An arginine on one helix of the target, a polyketide cyclase, offers a binder both a positive charge and a long stem to lie against. The site around it takes in a second helix, a loop and a strand. The binder is a nanobody (VHH) of 117 residues.

Target sequence: MSKLKNNVEKLNALIREGKIREAFEKYYGDDVITQVNGNPPIHGKEANRKREVIFLQEIEKLNNAEINSVTFGGTEDNISMTEWAINIENKEGVKKIIYRVNVQHWKDNKIIDEKIYFCGDQKF

Starting binder sequence: DVQLVESGGGVVQPGGSLRLSCVASGYDISNSKTGWYRQAPGKEREKVAHIFIFGVADYADSAKGRFTISRDESKNTVYLQMNSLRPEDTAAYYCRAVAFGKDAEYWGQGTLVTVSS

In silico complex, binder last:
Amino acid sequence: MSKLKNNVEKLNALIREGKIREAFEKYYGDDVITQVNGNPPIHGKEANRKREVIFLQEIEKLNNAEINSVTFGGTEDNISMTEWAINIENKEGVKKIIYRVNVQHWKDNKIIDEKIYFCGDQKF
Amino acid sequence: DVQLVESGGGVVQPGGSLRLSCVASGYDISNSKTGWYRQAPGKEREKVAHIFIFGVADYADSAKGRFTISRDESKNTVYLQMNSLRPEDTAAYYCRAVAFGKDAEYWGQGTLVTVSS
Repeated sequence: MSKLKNNVEKLNALIREGKIREAFEKYYGDDVITQVNGNPPIHGKEANRKREVIFLQEIEKLNNAEINSVTFGGTEDNISMTEWAINIENKEGVKKIIYRVNVQHWKDNKIIDEKIYFCGDQKF
Repeated sequence: DVQLVESGGGVVQPGGSLRLSCVASGYDISNSKTGWYRQAPGKEREKVAHIFIFGVADYADSAKGRFTISRDESKNTVYLQMNSLRPEDTAAYYCRAVAFGKDAEYWGQGTLVTVSS
């Protein structure tokens, strides 16, 4: 099993267990850059912590996160792509599913760049 | 089994202070939203404060500047420091946790706060 595959399996297991803080702190680099659908990127771990809390403030519950597929690649065995179905309840109690793909570039066992793709607006 | 046990309520004079504690068992406060709600007689239950992952807090307008939510992860406990208490703060105060997962919403049994002269 490649180091990439092992890291991705462990990261994704933490997320599916609801251990979002541990997953983020352990596997994301301090200088990580994230980007959603080509919007302006967010630089650094602290700014990304704030974005995560803003998301949690906009929903009422995070019910589960299911993996539809995982793919590995890159010439240096350094790219992973995970397809998620994320079940939430909005503040009106309405259940919604967020479908997205996280494309992660890894260096030294940390995510240094993550792009998140989904169709439509991320409204809840 | 998840349990939330509140303590620290009581009777206090206007302008006084109280510190509420919510001790959690069966879940980890560091990965969840935990907070305080209150319900005065004849009124709907309302949010007072939440603390989120990474330690970020938010507050209802009525609590801003007077109340501080905090946590001690080593004791799996969330606190509400209430200062400058007013008679309108009289209510039953409830700890609420929303963890990851379906049906992962938990409430304590409440602790009574009475502010009267």

Every structure and binding outcome here comes from computation, and none has been measured. Numbering is sequential along each chain and follows no antibody scheme.

In the starting model, the binder's CDR1 lies by target Lys19 to Glu22 and also reaches target Glu60. CDR2 rests on the helices that carry target Arg21 and Leu56, and CDR3 follows the target strand from Glu60 to Asn64. Each variant alters the baseline, meaning the best binder so far, and is compared with it.

Problem. Is p.Phe54Tyr, in CDR2, predicted to strengthen binding?

Solution. Yes, predicted binding is stronger. Binder Phe54 lies against target Arg21, Phe24, Glu25, Arg49 and Glu52. Tyrosine gives up Phe24 and Glu52 but keeps the others and hydrogen-bonds to Glu25. A ring with a hydroxyl probably suits this charged patch, although some CDR3 contacts shift too. The change is carried forward.

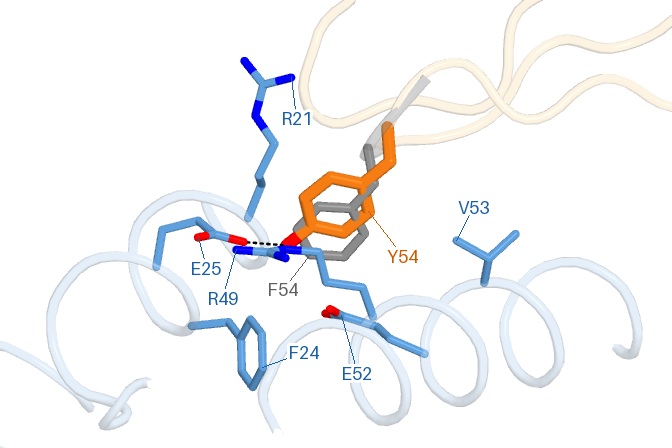
The binder's p.Phe54Tyr is shown near target Arg21, Glu25 and Arg49, with the old side chain gray, the new one orange and target residues blue. Throughout, dashed lines are the polar contacts of just the one model drawn; the text goes by what most predictions agree on, which may be fewer bonds.

Problem. Should the variant with p.Asp28Ser in CDR1 and p.Val98Met and p.Glu105Arg in CDR3 bind better or worse than the baseline?

Solution. It should bind far worse, and the model cannot place it reliably. In the baseline, binder Asp28 has no lasting contact, Val98 rests on target Lys61, and Glu105 forms a salt bridge with that lysine. Arginine at 105 might repel Lys61, but the changes cannot be judged separately. The baseline stands.

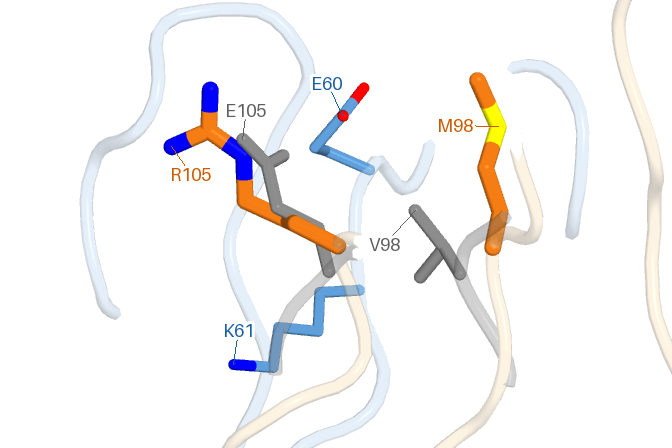
The binder's p.Val98Met and p.Glu105Arg are shown with target Glu60 and Lys61.

Problem. Is p.Phe100Tyr, in CDR3, expected to enhance or reduce affinity?

Solution. It is expected to enhance affinity greatly. Both rings sit against the hydrophobic target residues Ile20, Leu56 and Leu62, and tyrosine loses a contact with target Gly18. No new hydrogen bond appears, so the contacts do not explain the gain. Tyr100 joins Tyr54 in the baseline.

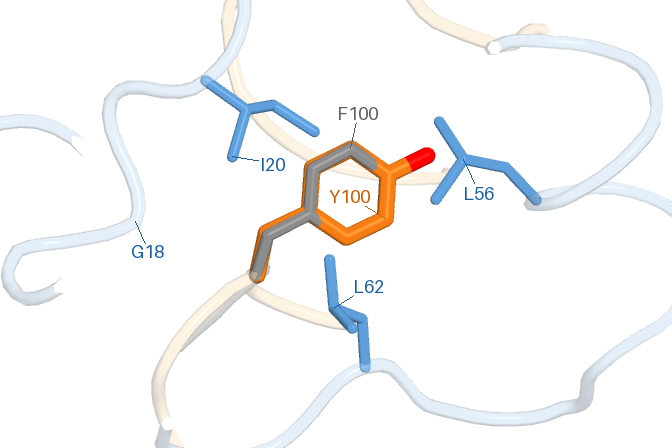
The binder's p.Phe100Tyr is shown with target Gly18, Ile20, Leu56 and Leu62.

Problem. Does the p.Asp58Tyr variant, changed in CDR2, bind more tightly or more loosely in the model?

Solution. It is predicted to bind far more loosely. Binder Asp58 only grazes target Gln57, and tyrosine finds no stable partner. Contacts are even gained elsewhere, including backbone hydrogen bonds to target Asn63, so the interface offers no clear explanation. Asp58 stays.

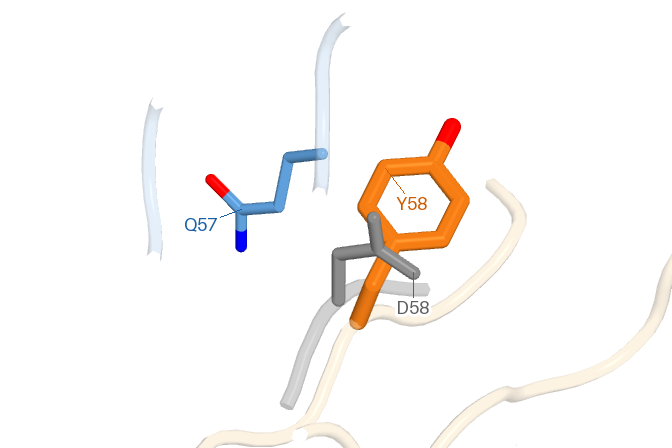
The binder's p.Asp58Tyr is shown with target Gln57.

Problem. Do p.Ile53Val in CDR2 and p.Tyr100Met and p.Lys102Leu in CDR3 together strengthen predicted binding?

Solution. No, predicted binding is far weaker, with no dependable arrangement of the complex. In the baseline, binder Ile53 and Tyr100 both cover target Ile20 and Leu56, while Lys102 brushes the strand. Shortening one hydrophobic side chain and removing the other's ring may undo that shared packing, though no change is isolated. None is kept.

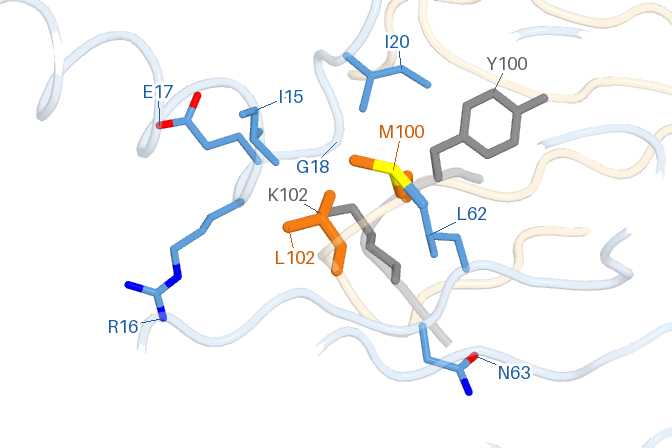
The binder's p.Tyr100Met and p.Lys102Leu are shown with target Gly18, Ile20, Leu62 and Asn63.

Problem. Should the p.Val98Leu variant, changed in CDR3, bind better or worse than the baseline?

Solution. It should bind worse. Leucine leans on target Lys61 as valine does, but binder Glu105 stops packing against that lysine and binder Asn31 leaves target Gly18. The larger side chain may crowd its neighbours. Val98 stays.

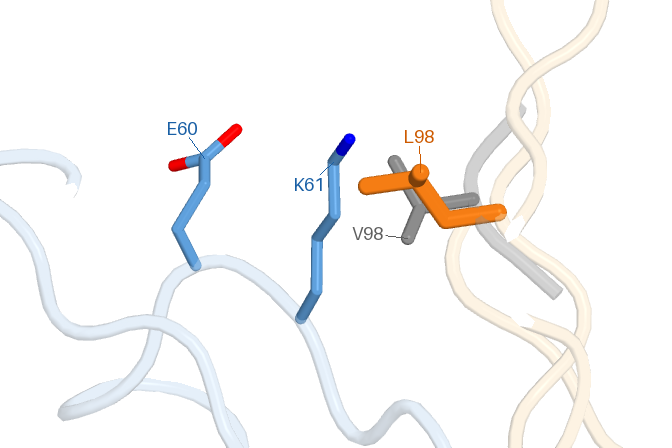
The binder's p.Val98Leu is shown with target Glu60 and Lys61.

Problem. Is p.Arg96Gln, in CDR3, expected to enhance or reduce affinity?

Solution. It is expected to do neither. Binder Arg96 forms a salt bridge with target Glu60, and glutamine has no lasting contact. The bridge seems dispensable, perhaps because binder Lys33 also engages Glu60. The baseline keeps Arg96.

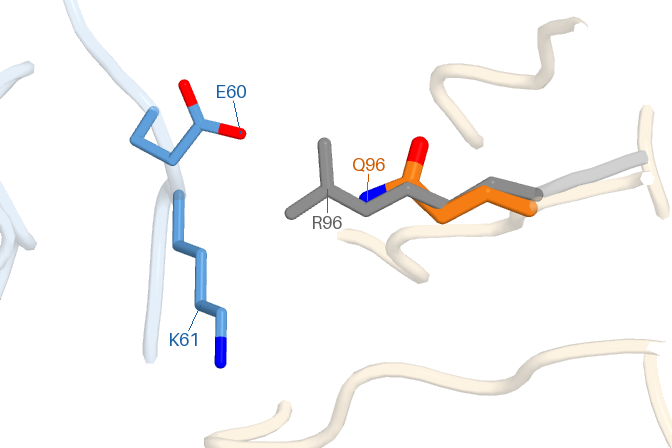
The binder's p.Arg96Gln is shown with target Glu60 and Lys61.

Problem. With p.Ser30Asp in CDR1 and p.Ala99Arg and p.Asp103Asn in CDR3, is the binder predicted to hold more tightly or more loosely?

Solution. It is predicted to hold more tightly. Binder Asp30 forms a salt bridge with target Arg21, which serine only skims. Arg99, like alanine, hardly reaches target Leu62. Asn103 gives up salt bridges to target Lys61 and Lys95, but sheds a like-charge approach to target Glu89, stays against target Asn63 and hydrogen-bonds to target Asn64. Binder Ile53 and Tyr54 also gain contact with target Val53, while binder Asn31 loses backbone partners. No single change can take the credit, and all three enter the baseline.

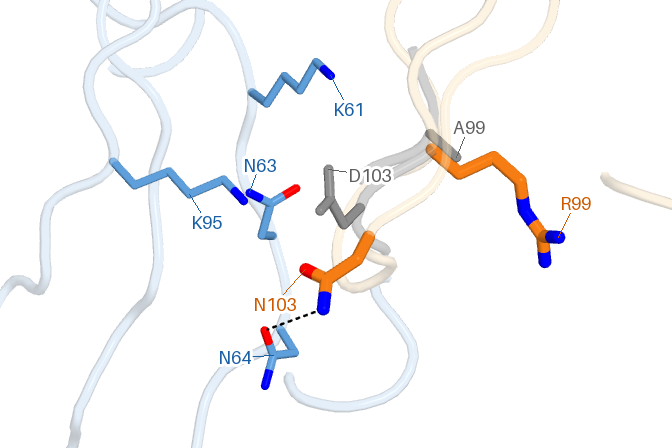
The binder's p.Asp103Asn and p.Ala99Arg are shown with target Lys61, Asn63, Asn64 and Lys95.

Problem. Is p.Asp30Trp, in CDR1, predicted to strengthen binding?

Solution. No, predicted binding stays about the same. Tryptophan trades the salt bridge with target Arg21 for packing against it and a hydrogen bond to target Glu22, while CDR2 loses some contact with target Glu52 and Val53. These effects may cancel, or position 30 may matter little. Asp30 remains.

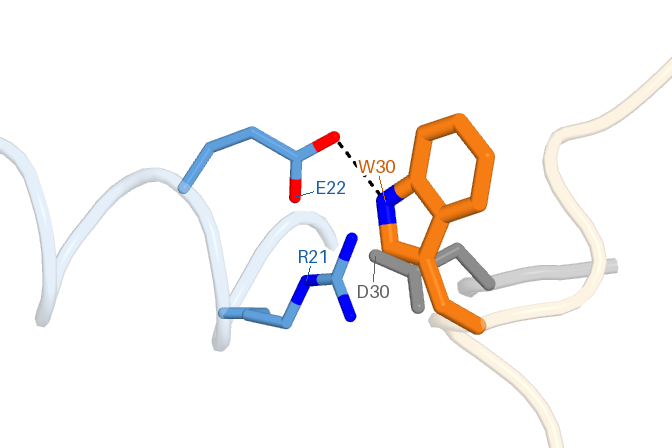
The binder's p.Asp30Trp is shown with target Arg21 and Glu22.

Problem. Should the variant with p.Asp30Glu in CDR1 and p.Ile53Thr and p.Val56Asp in CDR2 bind better or worse than the baseline?

Solution. It should bind far worse. Binder Glu30 touches target Arg21 without a salt bridge. Binder Thr53 keeps target Ile20 and Leu56 and adds a backbone hydrogen bond with Arg21, but loses target Glu52 and Val53. Binder Asp56 sets a charge against target Val53, where valine offers a hydrophobic match. Polar groups on this nonpolar surface are a plausible cause, though the changes are not separated. The baseline stands.

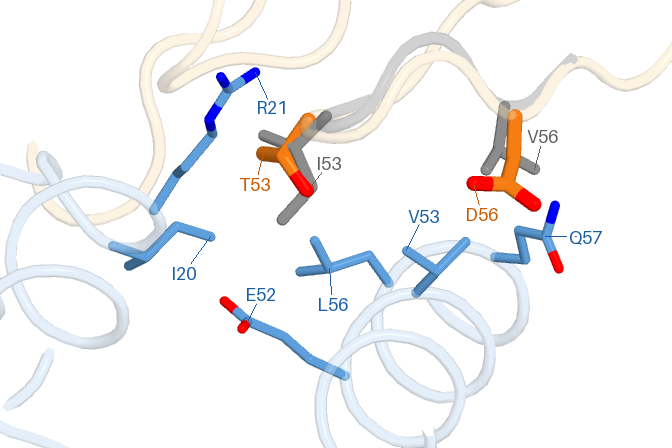
The binder's p.Ile53Thr and p.Val56Asp are shown with target Ile20, Glu52, Val53 and Leu56.

Problem. Is p.Lys33Tyr, in CDR1, expected to enhance or reduce affinity?

Solution. It is expected to reduce affinity. Binder Lys33 forms both a salt bridge with target Glu60 and a hydrogen bond to its backbone. Tyrosine keeps the backbone bond, and packs against and hydrogen-bonds to the glutamate, but carries no charge. Positive charge seems to matter here, and Lys33 stays.

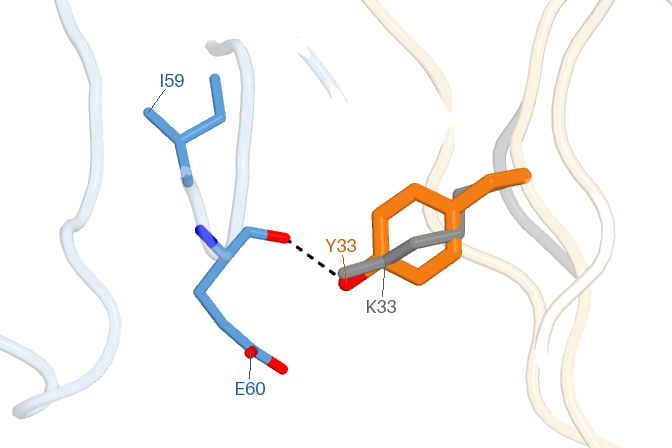
The binder's p.Lys33Tyr is shown with target Ile59 and Glu60.

Problem. With p.Lys33Arg in CDR1 and p.Gly101Phe and p.Asn103Asp in CDR3, is the binder predicted to hold more tightly or more loosely?

Solution. Neither, as it is predicted to bind about as well. Binder Arg33 preserves both links to target Glu60 but approaches the like-charged target Lys91. Phe101 keeps glycine's backbone hydrogen bond with target Leu62 and spreads over a patch that includes target Ile15, Ile20 and Ile86. Asp103 swaps a hydrogen bond to target Asn64 for bonds to Asn63. The added contacts bring no net gain, though opposing effects could be hidden. The baseline is unchanged.

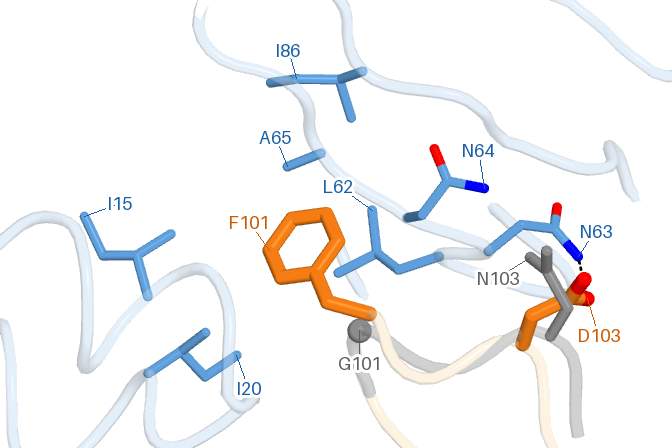
The binder's p.Gly101Phe and p.Asn103Asp are shown with target Ile15, Ile20, Leu62, Asn63 and Ile86.

Problem. Is p.Asp30Asn, in CDR1, predicted to strengthen binding?

Solution. No, predicted binding is about level. Neutral asparagine loses the salt bridge and only grazes target Arg21. Since tryptophan is tolerated too, this bridge is unlikely to be the main reason the variant that introduced it fares better. Asp30 is retained.

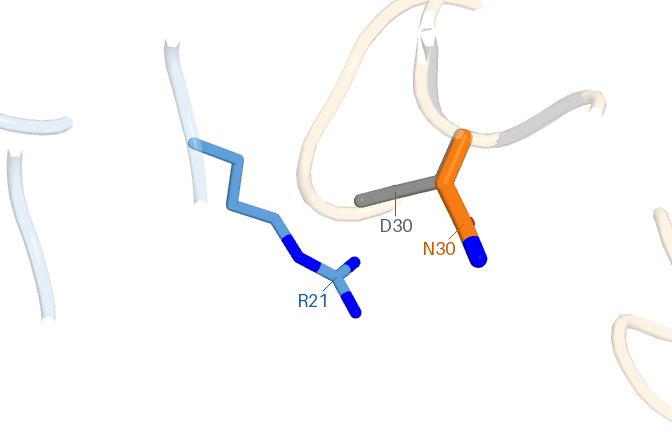
The binder's p.Asp30Asn is shown with target Arg21.

Problem. Should the variant with p.Lys33Glu in CDR1, p.Tyr54Asn in CDR2 and p.Tyr100Ile in CDR3 bind better or worse than the baseline?

Solution. It should bind far worse, and the model settles on no trustworthy placement. Glutamate at binder position 33 would face the like-charged target Glu60. The other changes remove the rings that meet target Glu25 and Arg49 on one side and target Ile20, Leu56 and Leu62 on the other. Any of these could contribute, and none is kept.

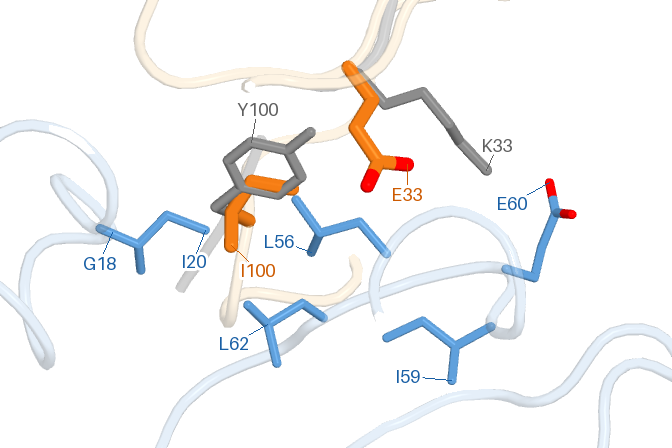
The binder's p.Tyr100Ile and p.Lys33Glu are laid onto the baseline's pose, with target Ile20, Leu56, Glu60 and Leu62.

Problem. Is p.Phe52Ile, in CDR2, expected to enhance or reduce affinity?

Solution. It is expected to reduce affinity. Binder Phe52 spans target Val53, Leu56 and Gln57, whereas isoleucine reaches only Leu56. Binder Ile53 also loses target Val53. Although binder Lys33 gains contacts, the smaller side chain probably covers too little of the helix. Phe52 stays.

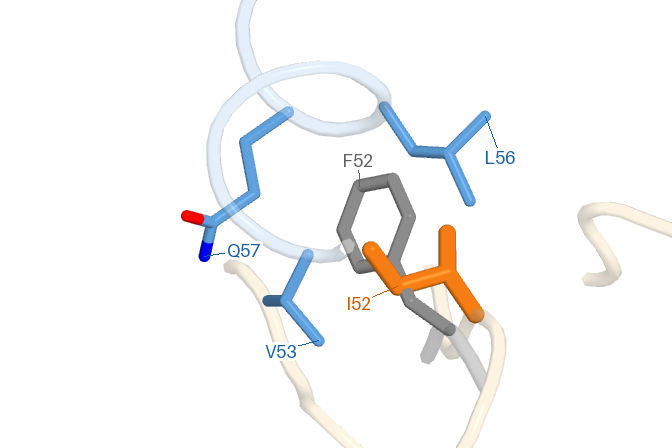
The binder's p.Phe52Ile is shown with target Val53, Leu56 and Gln57.

Problem. Does the p.Tyr54Trp variant, changed in CDR2, bind more tightly or more loosely in the model?

Solution. Neither, as predicted binding is much the same. Tryptophan keeps tyrosine's contacts, including the hydrogen bond to target Glu25, and adds target Phe24 and Glu52. Meanwhile, binder Ile53 loses target Glu52 and Val53. Either ring with a hydrogen-bond donor seems to serve, and Tyr54 remains.

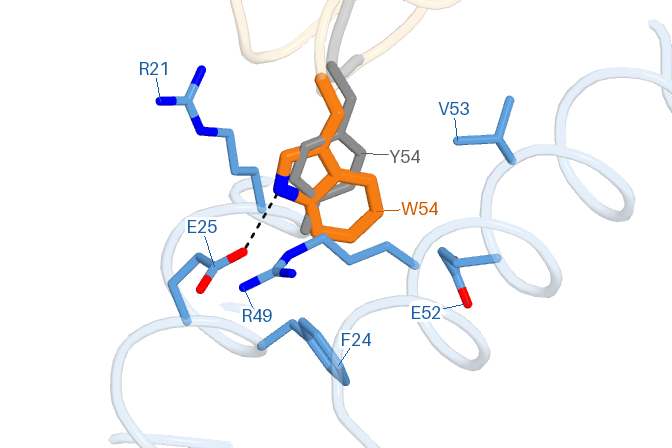
The binder's p.Tyr54Trp is shown with target Arg21, Phe24, Glu25, Arg49 and Glu52.

Problem. Is p.Tyr54Leu, in CDR2, predicted to strengthen binding?

Solution. No, predicted binding is far weaker, and the binder's placement becomes uncertain. Leucine has neither a flat face for target Arg21 and Arg49 nor a donor for target Glu25. Phenylalanine also lacks the donor yet holds its place, which suggests that the ring matters most. Tyr54 stays.

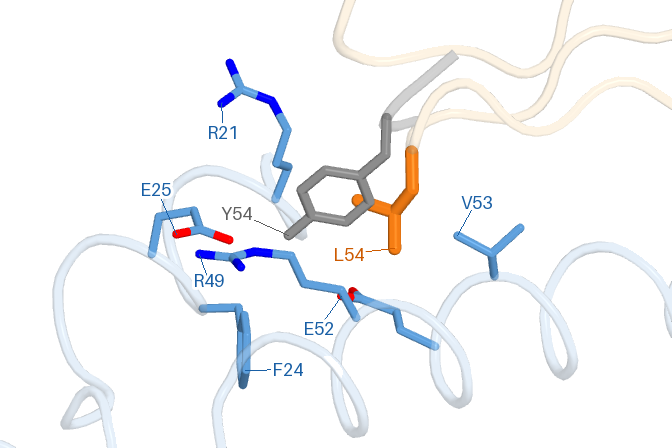
The binder's p.Tyr54Leu is laid onto the baseline's pose, with target Arg21, Glu25 and Arg49.

The best design overall carries p.Ser30Asp, p.Phe54Tyr, p.Ala99Arg, p.Phe100Tyr and p.Asp103Asn. It is predicted to bind far better than the starting nanobody, and its interface is modelled with confidence.

Final binder sequence: DVQLVESGGGVVQPGGSLRLSCVASGYDIDNSKTGWYRQAPGKEREKVAHIFIYGVADYADSAKGRFTISRDESKNTVYLQMNSLRPEDTAAYYCRAVRYGKNAEYWGQGTLVTVSS

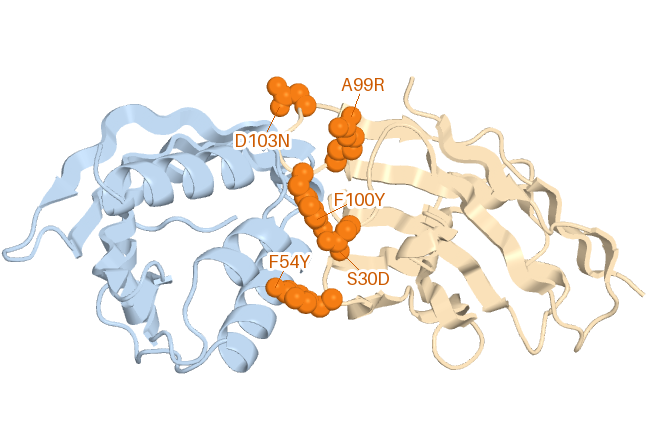
The final complex is shown with the target pale blue, the binder pale orange and the side chains that differ from the start as orange spheres.

For this target, the predictions favor aromatic side chains at three binder positions. Position 54 needs a ring by target Arg21 and Arg49, preferably one that can hydrogen-bond to Glu25. Position 100 does best with tyrosine against target Ile20, Leu56 and Leu62, and position 52 prefers phenylalanine to isoleucine across target Val53, Leu56 and Gln57.

Along the strand, the predictions favor a positive charge at binder position 33 for target Glu60 and a compact valine at 98 beside target Lys61. Hydrophobic residues at binder positions 53 and 56 and glutamate at 105 also look worth keeping, though that evidence comes only from combined changes. Binder Asp30, Arg99 and Asn103 are favored as a set, yet the salt bridges from positions 30 and 96 can each be lost at little predicted cost.

The predictions argue against removing the rings, making the hydrophobic part of CDR2 polar, giving up the charge at 33, enlarging Val98 or placing tyrosine at 58.